The target is a bacterial peptidase of the S24/S26 family. Its site combines largely hydrophobic strands with loops carrying charged and polar residues, and the binder is an antibody Fv.

Target sequence: MATVTFDPDCSMDLNLELIKRPASTFFMRAAGTSMTGAGIYPEDILIVDRSLEATDRKVIIAIVNGELTVKRLRLKDGRAFLVAENEGYPPIEITGHMEFAVWGVVTYVVHSV

Starting antibody: VH: QVQLVQSGAEVKKPGSSVKVSCKASGGSIRYSPISWVRQAPGQGLEWMGWIIAVAGKTNYAQKFQGRVIITADESSNTAYMELNSLKSEDTAVYYCAKEQPLLTITPRSVSYDGYGIWGQGTMVTVSS VL: DIVLTQTPLSLPVSLGDQASISCRSSQSLLRSGGNNYLHWYLQKPGQSPKLLIYKASNRLSGVPDRFSGSGSGTDFTLKISRVEAEDLGVYFCSQIGEGLILTFGAGTKLELK

Here is the predicted structure of the unmutated complex.
């Protein structure tokens, strides 16, 4: 049984609700299928905040060898990994020899149904 | 190995404009913020604003809002800062600075921070 | 707006002295991932600022171990265990806040007595 309820704030301004820090917030379109297990599909809008610190289990925008990618960050035993949310994409360990940067933290996915 | 090379010193009259360039080599200006920071003679550092070229987005310090324009040309890998309606108190050395990826892995986070790459500075003198 | 207050503004020393410079922030610089987003720069006469310490306590590669940063939250300290002639100049603390706004302290001039 699907459960829904009336939200008394149904007229809320989504910009105010979803974009806490407008000057550091950016919008990107997802491409590819590596994050479908996290509910991120091609052409989804990603709301990205560059002022946030990337912590364990956050979905991030990363620069890996000059290219932007979206992955889940996993931290374990002082090691950091970029993990796809789709079978068949192996995790990538972040090492000091890689060209790597965290560009921003994904806070919301806007998916058109 | 990233370097930022700025345009040469300028002498300007009050009421005019100046445009300082900041050309990067050994790395792209596309993804990371390029900030502009000035320093009046004998004074501290004052942030003016940044640009993130890939996003086409700028943020200006309130003091400079309406007088400063920061732009980037990705094809020449060059950022620009234009300051309009110059006054004698705008006499300063103007720096561009770029974020350097400084990987820090802690039990809780991965982060980059720090403006580790600075241009040599451009002296702008405003006098009548 | 975050204000950084440095003390002292001028610090006369003899070579070989220990030097200690304080930076106090009007708001906590501790982020949820455990990092304090406070940085230290040295500007030698006629030169651009050079990054020494990032995130309160991490020395940039090539910075001598006589430099140490400490502190958390609102109170931060840069220490130089044995001042050398090459250490003279103006020290700035800095932080990046909301909107990726960069803020500097007023500077501390380390100079010979």
């Amino acid at each position: 049984m699907a459960t829904v309820t009336f939200d008394p704030d149904c007229s809320m301004d989504l910009n105010l609700e979803l974009i806490k820090r407008p000057a550091s917030t950016f919008f990107m379109r997802a491409a590819g299928t590596s994050m479908t297990g996290a509910g991120i599909y091609p052409e989804d809008i990603l709301i990205v905040d560059r002022s946030l610190e990337a912590t364990d289990r956050k979905v991030i925008i990363a620069i890996v060898n000059g290219e932007l990618t979206v992955k889940r960050l996993r931290l374990k035993d002082g090691r950091a990994f970029l993990v796809a949310e789709n079978e068949g994409y192996p995790p990538i360990e972040i090492t000091g020899h890689m060209e790597f940067a965290v560009w921003g933290v994904v806070t919301y996915v806007v998916h058109s149904v | 190995q990233v370097q930022l090379v700025q345009s040469g010193a300028e002498v300007k009259k009050p009421g005019s404009s100046v445009k300082v360039s900041c050309k990067a080599s050994g790395g792209s200006i596309r993804y990371s913020p390029i900030s502009w920071v000035r320093q009046a003679p004998g004074q501290g550092l004052e942030w003016m604003g940044w640009i993130i070229a890939v996003a086409g987005k700028t943020n200006y310090a309130q003091k400079f809002q309406g007088r400063v324009i920061i732009t980037a040309d990705e094809s020449s890998n060059t950022a620009y800062m234009e300051l309009n309606s110059l006054k004698s108190e705008d006499t300063a050395v103007y720096y561009c600075a770029k974020e350097q990826p400084l990987l820090t892995i802690t039990p809780r986070s991965v982060s980059y921070d720090g403006y580790g790459i600075w241009g040599q500075g451009t002296m702008v003198t405003v006098s009548s | 707006d975050i204000v950084l207050t440095q003390t002292p503004l001028s610090l006369p020393v003899s070579l070989g002295d220990q030097a200690s410079i304080s930076c106090r922030s009007s708001q906590s610089l501790l982020r949820s991932g455990g990092n304090n987003y406070l940085h230290w720069y040295l500007q030698k006469p006629g030169q651009s600022p050079k990054l020494l310490i990032y995130k309160a306590s991490n020395r940039l590669s090539g910075v001598p171990d006589r430099f140490s940063g400490s502190g958390s939250g609102t109170d931060f300290t840069l220490k130089i265990s044995r001042v050398e002639a090459e250490d003279l100049g103006v020290y700035f603390c800095s932080q990046i806040g909301e909107g990726l706004i960069l803020t500097f302290g007023a500077g501390t001039k380390l100079e010979l007595k």

Numbering runs sequentially along each chain. Antibody residues are marked heavy or light, and all others belong to the target. All structures and binding outcomes here are computed, not measured. Each variant is compared with the parent sequence, the best design so far, which changes only when a variant improves on it.

Problem: What does heavy Ile52Gly + heavy Asn59Val + heavy Ser109Arg + light Gly34Arg do to the interaction with the target?

Solution: It greatly loosens the predicted interaction. In the parent sequence, heavy Ile52 packs against Phe26 and heavy Ser109 hydrogen-bonds to Glu53, while the other two positions only graze the target. The variant has no reliable pose, so its contacts cannot be read.

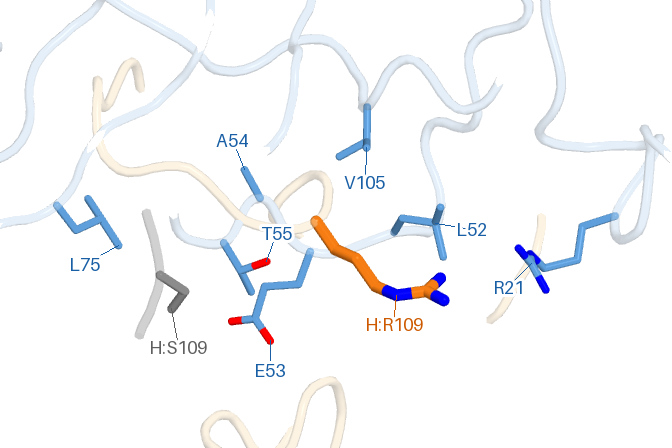
Heavy Ser109Arg near Glu53 and Thr55, overlaid on the parent pose, with the old side chain gray, the new one orange and target residues blue. These views use one predicted model apiece and draw its polar contacts as dashes; the description keeps to bonds found in a majority of the models.

Problem: Would heavy Leu103Tyr + heavy Arg108Leu + light Asn35Asp + light Gly99Ser be considered affinity-maturing?

Solution: No, it erodes predicted affinity. Heavy Leu108 gains packing on Leu73 and Leu75, but heavy Tyr103 gives up leucine's fit against Ile94 and Phe100. Light Asp35 replaces a hydrogen bond to Glu53 with a nearby like charge. Either setback could contribute.

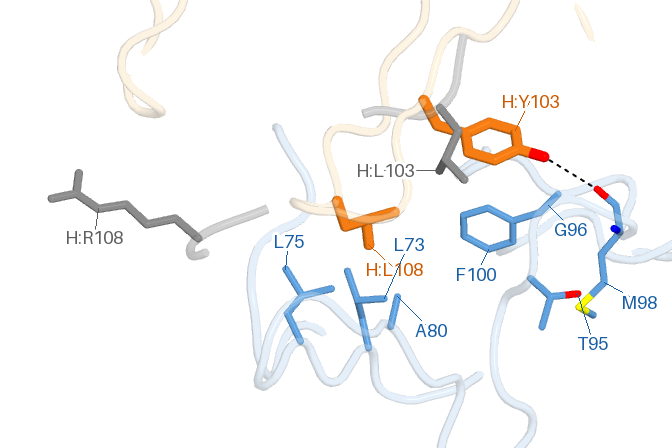
Heavy Leu103Tyr + heavy Arg108Leu near Leu73, Leu75 and Phe100.

Problem: Does light Gly33Asn leave binding unchanged?

Solution: No, predicted binding goes down. This CDR-L1 glycine hydrogen-bonds to Glu53 through its backbone. Asparagine bonds through its side chain instead, and light Asn35 stops packing on Glu53, which suggests crowding.

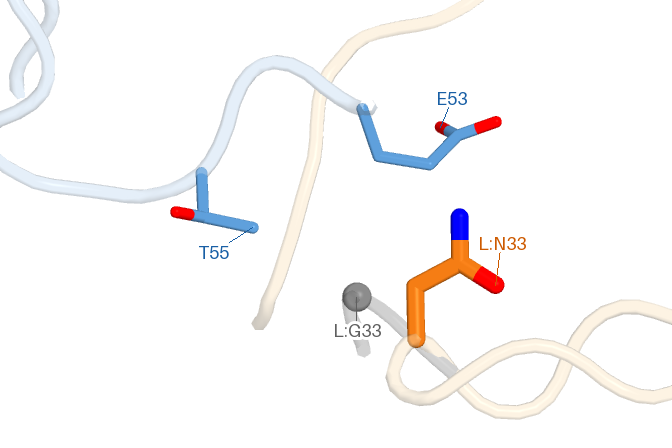
Light Gly33Asn beside Glu53 and Thr55.

Problem: Does binding survive heavy Pro33Leu intact?

Solution: Yes, and it is predicted to improve. Proline in CDR-H1 packs against Arg50, which leucine only brushes. However, heavy Ile52 now reaches Trp103, and heavy Lys57 adds a hydrogen bond to the Ala23 backbone. The benefit may be indirect, with the loops settling differently. This variant becomes the parent sequence.

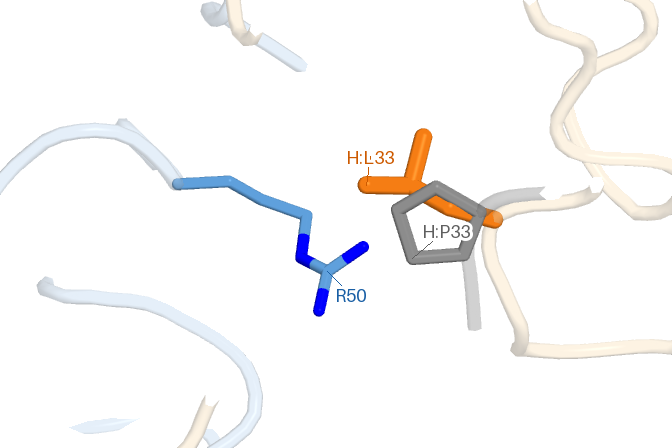
Heavy Pro33Leu beside Arg50.

Problem: Is light Arg31Thr + light Gly33Asn + light Glu98Gln + light Leu100Thr a gain-of-affinity combination?

Solution: No, it reduces predicted affinity. Light Thr31 and light Asn33 both bond to Glu53, but heavy Ser109 lets go of it, and light Arg31's bond to the Ser51 backbone disappears. In CDR-L3, packing on Arg21, Arg50 and Ser51 fades. New hydrogen bonds apparently fail to repay these losses.

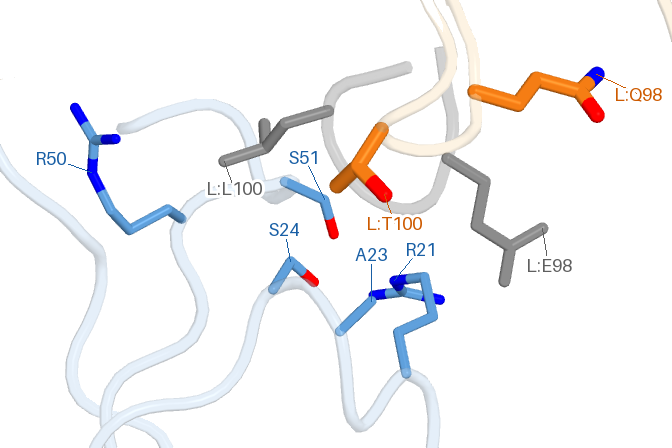
Light Leu100Thr + light Glu98Gln near Arg21, Ser24, Arg50 and Ser51.

Problem: What does heavy Ser109Thr do to the interaction?

Solution: Nothing notable; the modelled interaction holds. Threonine in CDR-H3 still packs on Glu53 but loses serine's hydrogen bond to it and the contact with Thr55. That bond appears dispensable.

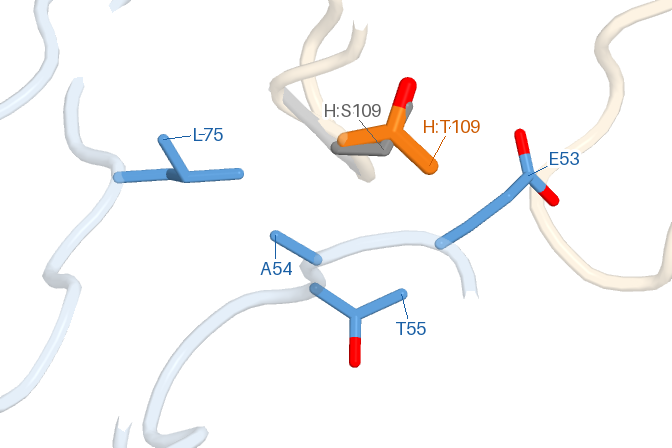
Heavy Ser109Thr near Glu53 and Thr55.

Problem: Would heavy Ile52Thr be considered an affinity-maturing change?

Solution: No, predicted affinity stays about flat. Isoleucine in CDR-H2 touches Phe26, Arg50 and Trp103, whereas the smaller threonine keeps only Phe26. Heavy Lys57 also loses its Ala23 bond, so the contacts gained with heavy Pro33Leu may not explain that swap's benefit.

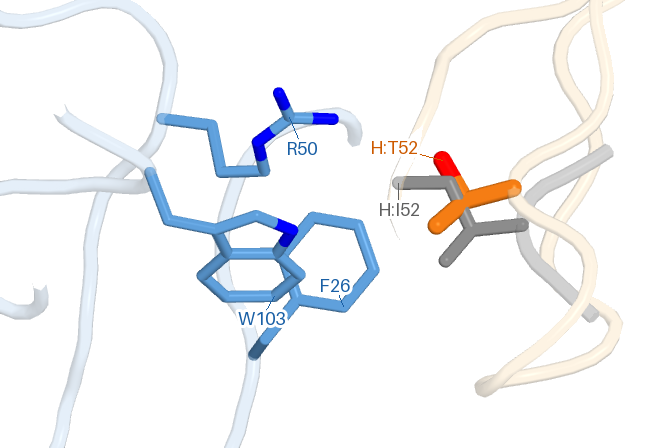
Heavy Ile52Thr near Phe26, Arg50 and Trp103.

Problem: Does heavy Tyr31Glu leave binding unchanged?

Solution: No, predicted binding falls sharply. Like tyrosine, glutamate packs on Ile63 and Leu68 and keeps a backbone hydrogen bond to Trp103. The similar contacts hide a chemical difference: placing a charge against hydrophobic side chains probably costs much more than placing an aromatic ring there.

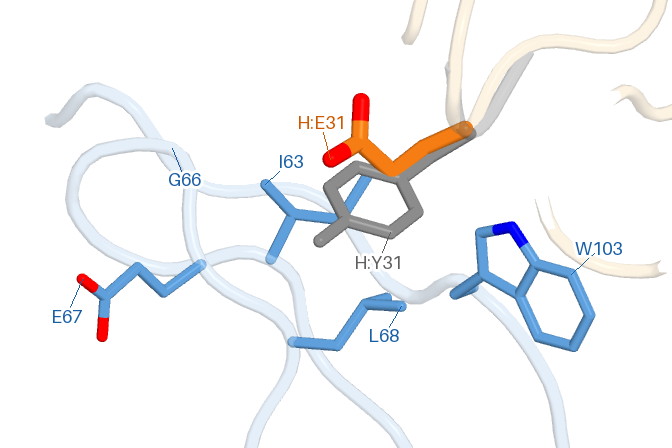
Heavy Tyr31Glu near Ile63, Leu68 and Trp103.

Problem: Does binding survive heavy Lys57Leu + heavy Asn59Ile + heavy Ser109Glu + light Tyr37His intact?

Solution: No, predicted binding weakens severely, and no dependable pose emerges. Leucine cannot make heavy Lys57's hydrogen bonds to the backbone of Pro22, Ala23 and Thr25. Two Glu53 partners also change, one to a potentially repelling glutamate. The individual costs cannot be separated.

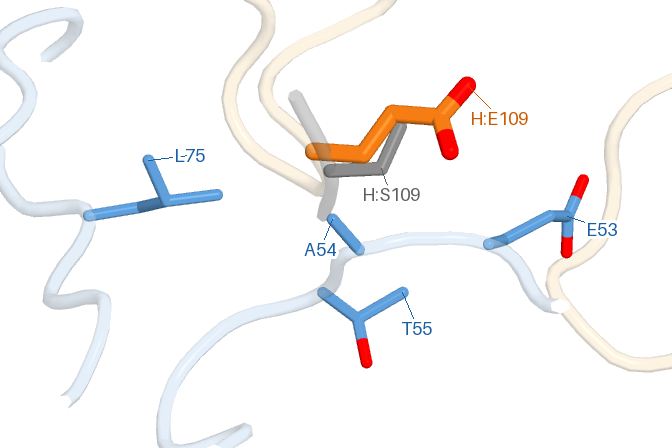
Heavy Ser109Glu near Glu53 and Thr55.

Problem: Is heavy Ser111Asn a gain-of-affinity substitution?

Solution: No, predicted affinity is essentially unchanged. Serine in CDR-H3 only skims Glu53, while asparagine packs against it and hydrogen-bonds to the Ala54 backbone. The cost of shedding water from the amide may cancel the gain.

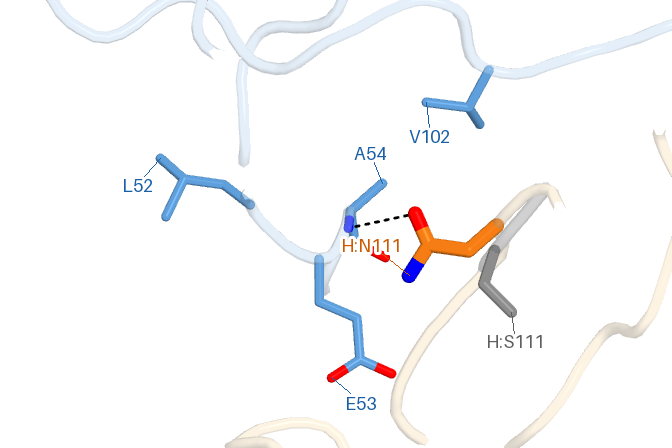
Heavy Ser111Asn near Glu53 and Ala54.

Problem: What does light Gly33Tyr do to the interaction?

Solution: It loosens the predicted interaction. The ring packs on Glu53 and Thr55, but glycine's backbone bond is gone. Heavy Ser109 loses its hold on Glu53 and light Asn35 its packing there, as though the ring displaces them.

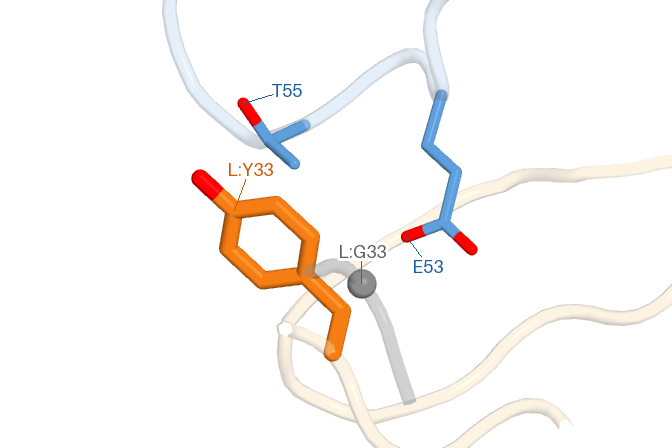
Light Gly33Tyr beside Glu53 and Thr55.

Problem: Would heavy Pro101Ala + heavy Ile105Leu + light Asn35Val + light Gly99Ile be considered affinity-maturing?

Solution: No, computed affinity declines. Heavy Leu105 adds Arg79 to its Ala80 contact and light Ile99 packs on Ala23, but heavy Ala101 largely withdraws from the target's Ala101. Light Asn35's and light Tyr37's hydrogen bonds to Glu53 both vanish. Light Ser32 steps in, apparently without compensating.

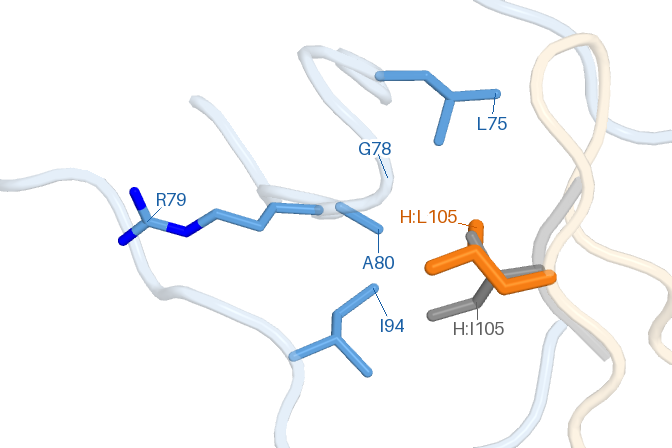
Heavy Ile105Leu near Arg79 and Ala80.

Problem: Does heavy Val110Leu leave binding unchanged?

Solution: Yes, predicted binding is about the same. This CDR-H3 residue keeps Leu73, trades packing on Val102 for Ala80 and Phe100, and moves its backbone hydrogen bond from Ala54 to Val102. Heavy Ile105 loses Ala80. The hydrophobic patch seems to accept either arrangement.

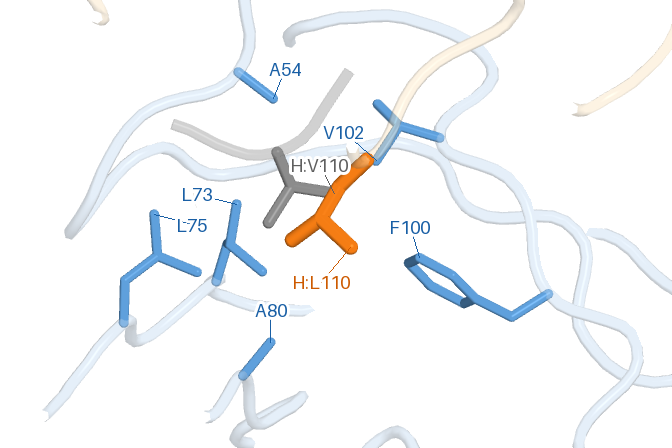
Heavy Val110Leu among Leu73, Ala80, Phe100 and Val102.

Problem: Does binding survive heavy Leu33Val + heavy Arg108Tyr + light Ser32Gly + light Tyr37Ile intact?

Solution: No, it is predicted to weaken. The first three positions make only glancing contact before and after. Light Ile37 loses tyrosine's hydrogen bond and packing with Glu53, a plausible but unisolated cause. Heavy Ile52 also leaves Trp103.

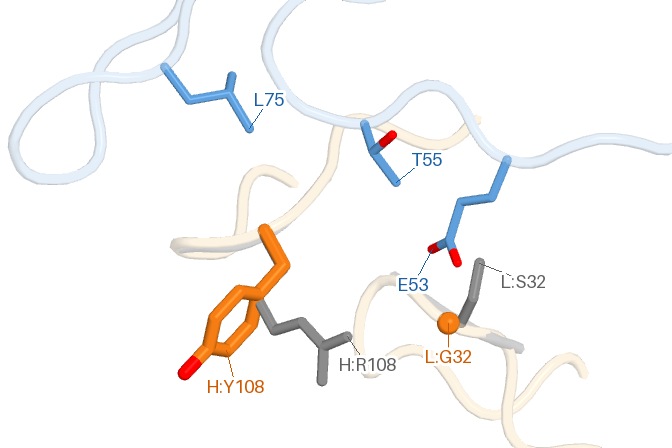
Heavy Arg108Tyr + light Ser32Gly near Glu53, Thr55 and Leu75.

Problem: Is light Gly33His a gain-of-affinity substitution?

Solution: No, it lowers predicted affinity. Histidine retains the backbone bond to Glu53 and packs on Glu53 and Thr55, yet heavy Ser109 and light Asn35 lose contacts with Glu53. Bulk, more than the loss of that backbone bond, is the likely problem shared with asparagine and tyrosine.

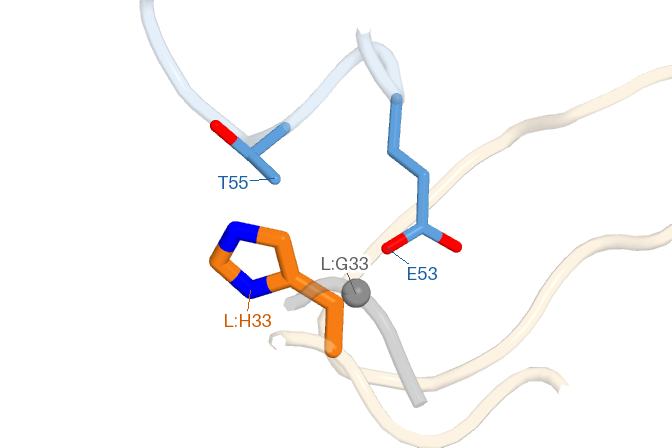
Light Gly33His beside Glu53 and Thr55.

Problem: What does heavy Ser28Thr + heavy Thr104Glu + heavy Asp113Ser + heavy Gly114Ile do to the interaction?

Solution: It tightens the predicted interaction. None of these positions holds steady contact with the target, before or after. Heavy Ser111 gains packing on Phe100 and Val102, while some contacts with Glu53 and Arg21 lapse. CDR-H3 may be reshaped, but no single swap can be credited. This variant becomes the parent sequence.

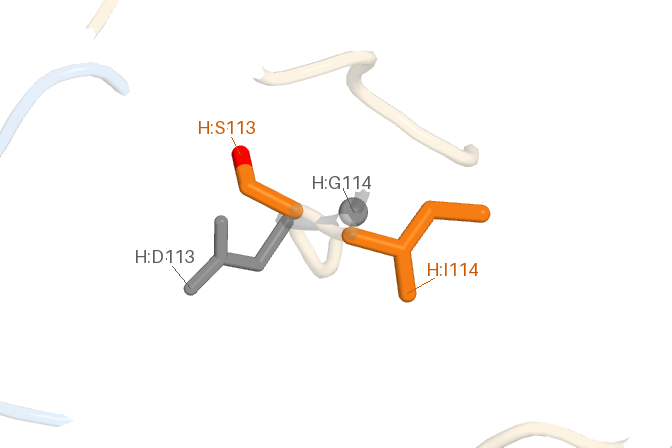
Heavy Asp113Ser + heavy Gly114Ile, with no target residue close enough to draw.

The best design carries heavy Ser28Thr + heavy Pro33Leu + heavy Thr104Glu + heavy Asp113Ser + heavy Gly114Ile. It is predicted to bind far better than the start, with a confidently modelled interface.

Final antibody: VH: QVQLVQSGAEVKKPGSSVKVSCKASGGTIRYSLISWVRQAPGQGLEWMGWIIAVAGKTNYAQKFQGRVIITADESSNTAYMELNSLKSEDTAVYYCAKEQPLLEITPRSVSYSIYGIWGQGTMVTVSS VL: DIVLTQTPLSLPVSLGDQASISCRSSQSLLRSGGNNYLHWYLQKPGQSPKLLIYKASNRLSGVPDRFSGSGSGTDFTLKISRVEAEDLGVYFCSQIGEGLILTFGAGTKLELK

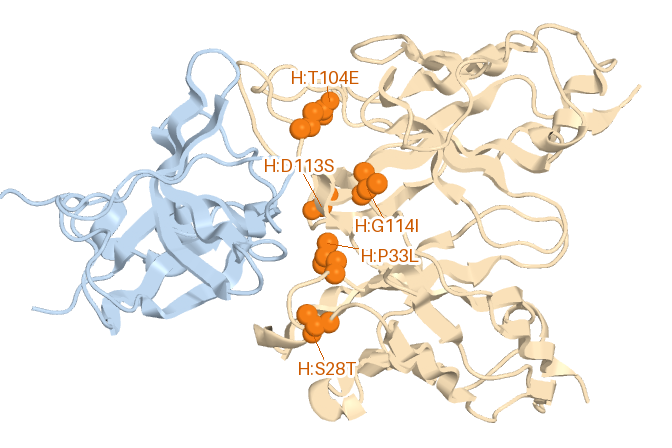
The final complex, with the target pale blue, the antibody pale orange and side chains that differ from the start as orange spheres.

The predictions favor nonpolar cover for the target's strands: aromatic heavy Tyr31 on Ile63 and Leu68, aliphatic heavy Leu103 on Ile94 and Phe100, heavy Ile105 on Ala80, and valine or leucine at heavy 110 on Leu73. Phe26 accepts isoleucine or threonine at heavy 52.

Along the target's loops, the best model keeps heavy Lys57 donating hydrogen bonds to the backbone around Ala23, heavy Glu99 forming a salt bridge with Arg50, and light Leu100 packing alongside. Glu53 is served by the hydrogen-bond donors light Asn35 and light Tyr37, together with the backbone of light Gly33. Apart from the glycine, these loop contacts are not tested singly.

The predictions argue against a negative charge at heavy 31, bulk at light 33 and, less certainly, acidic or nonpolar replacements for the Glu53 donors. They favor keeping this core and exploring heavy-chain loop positions that scarcely touch the target themselves.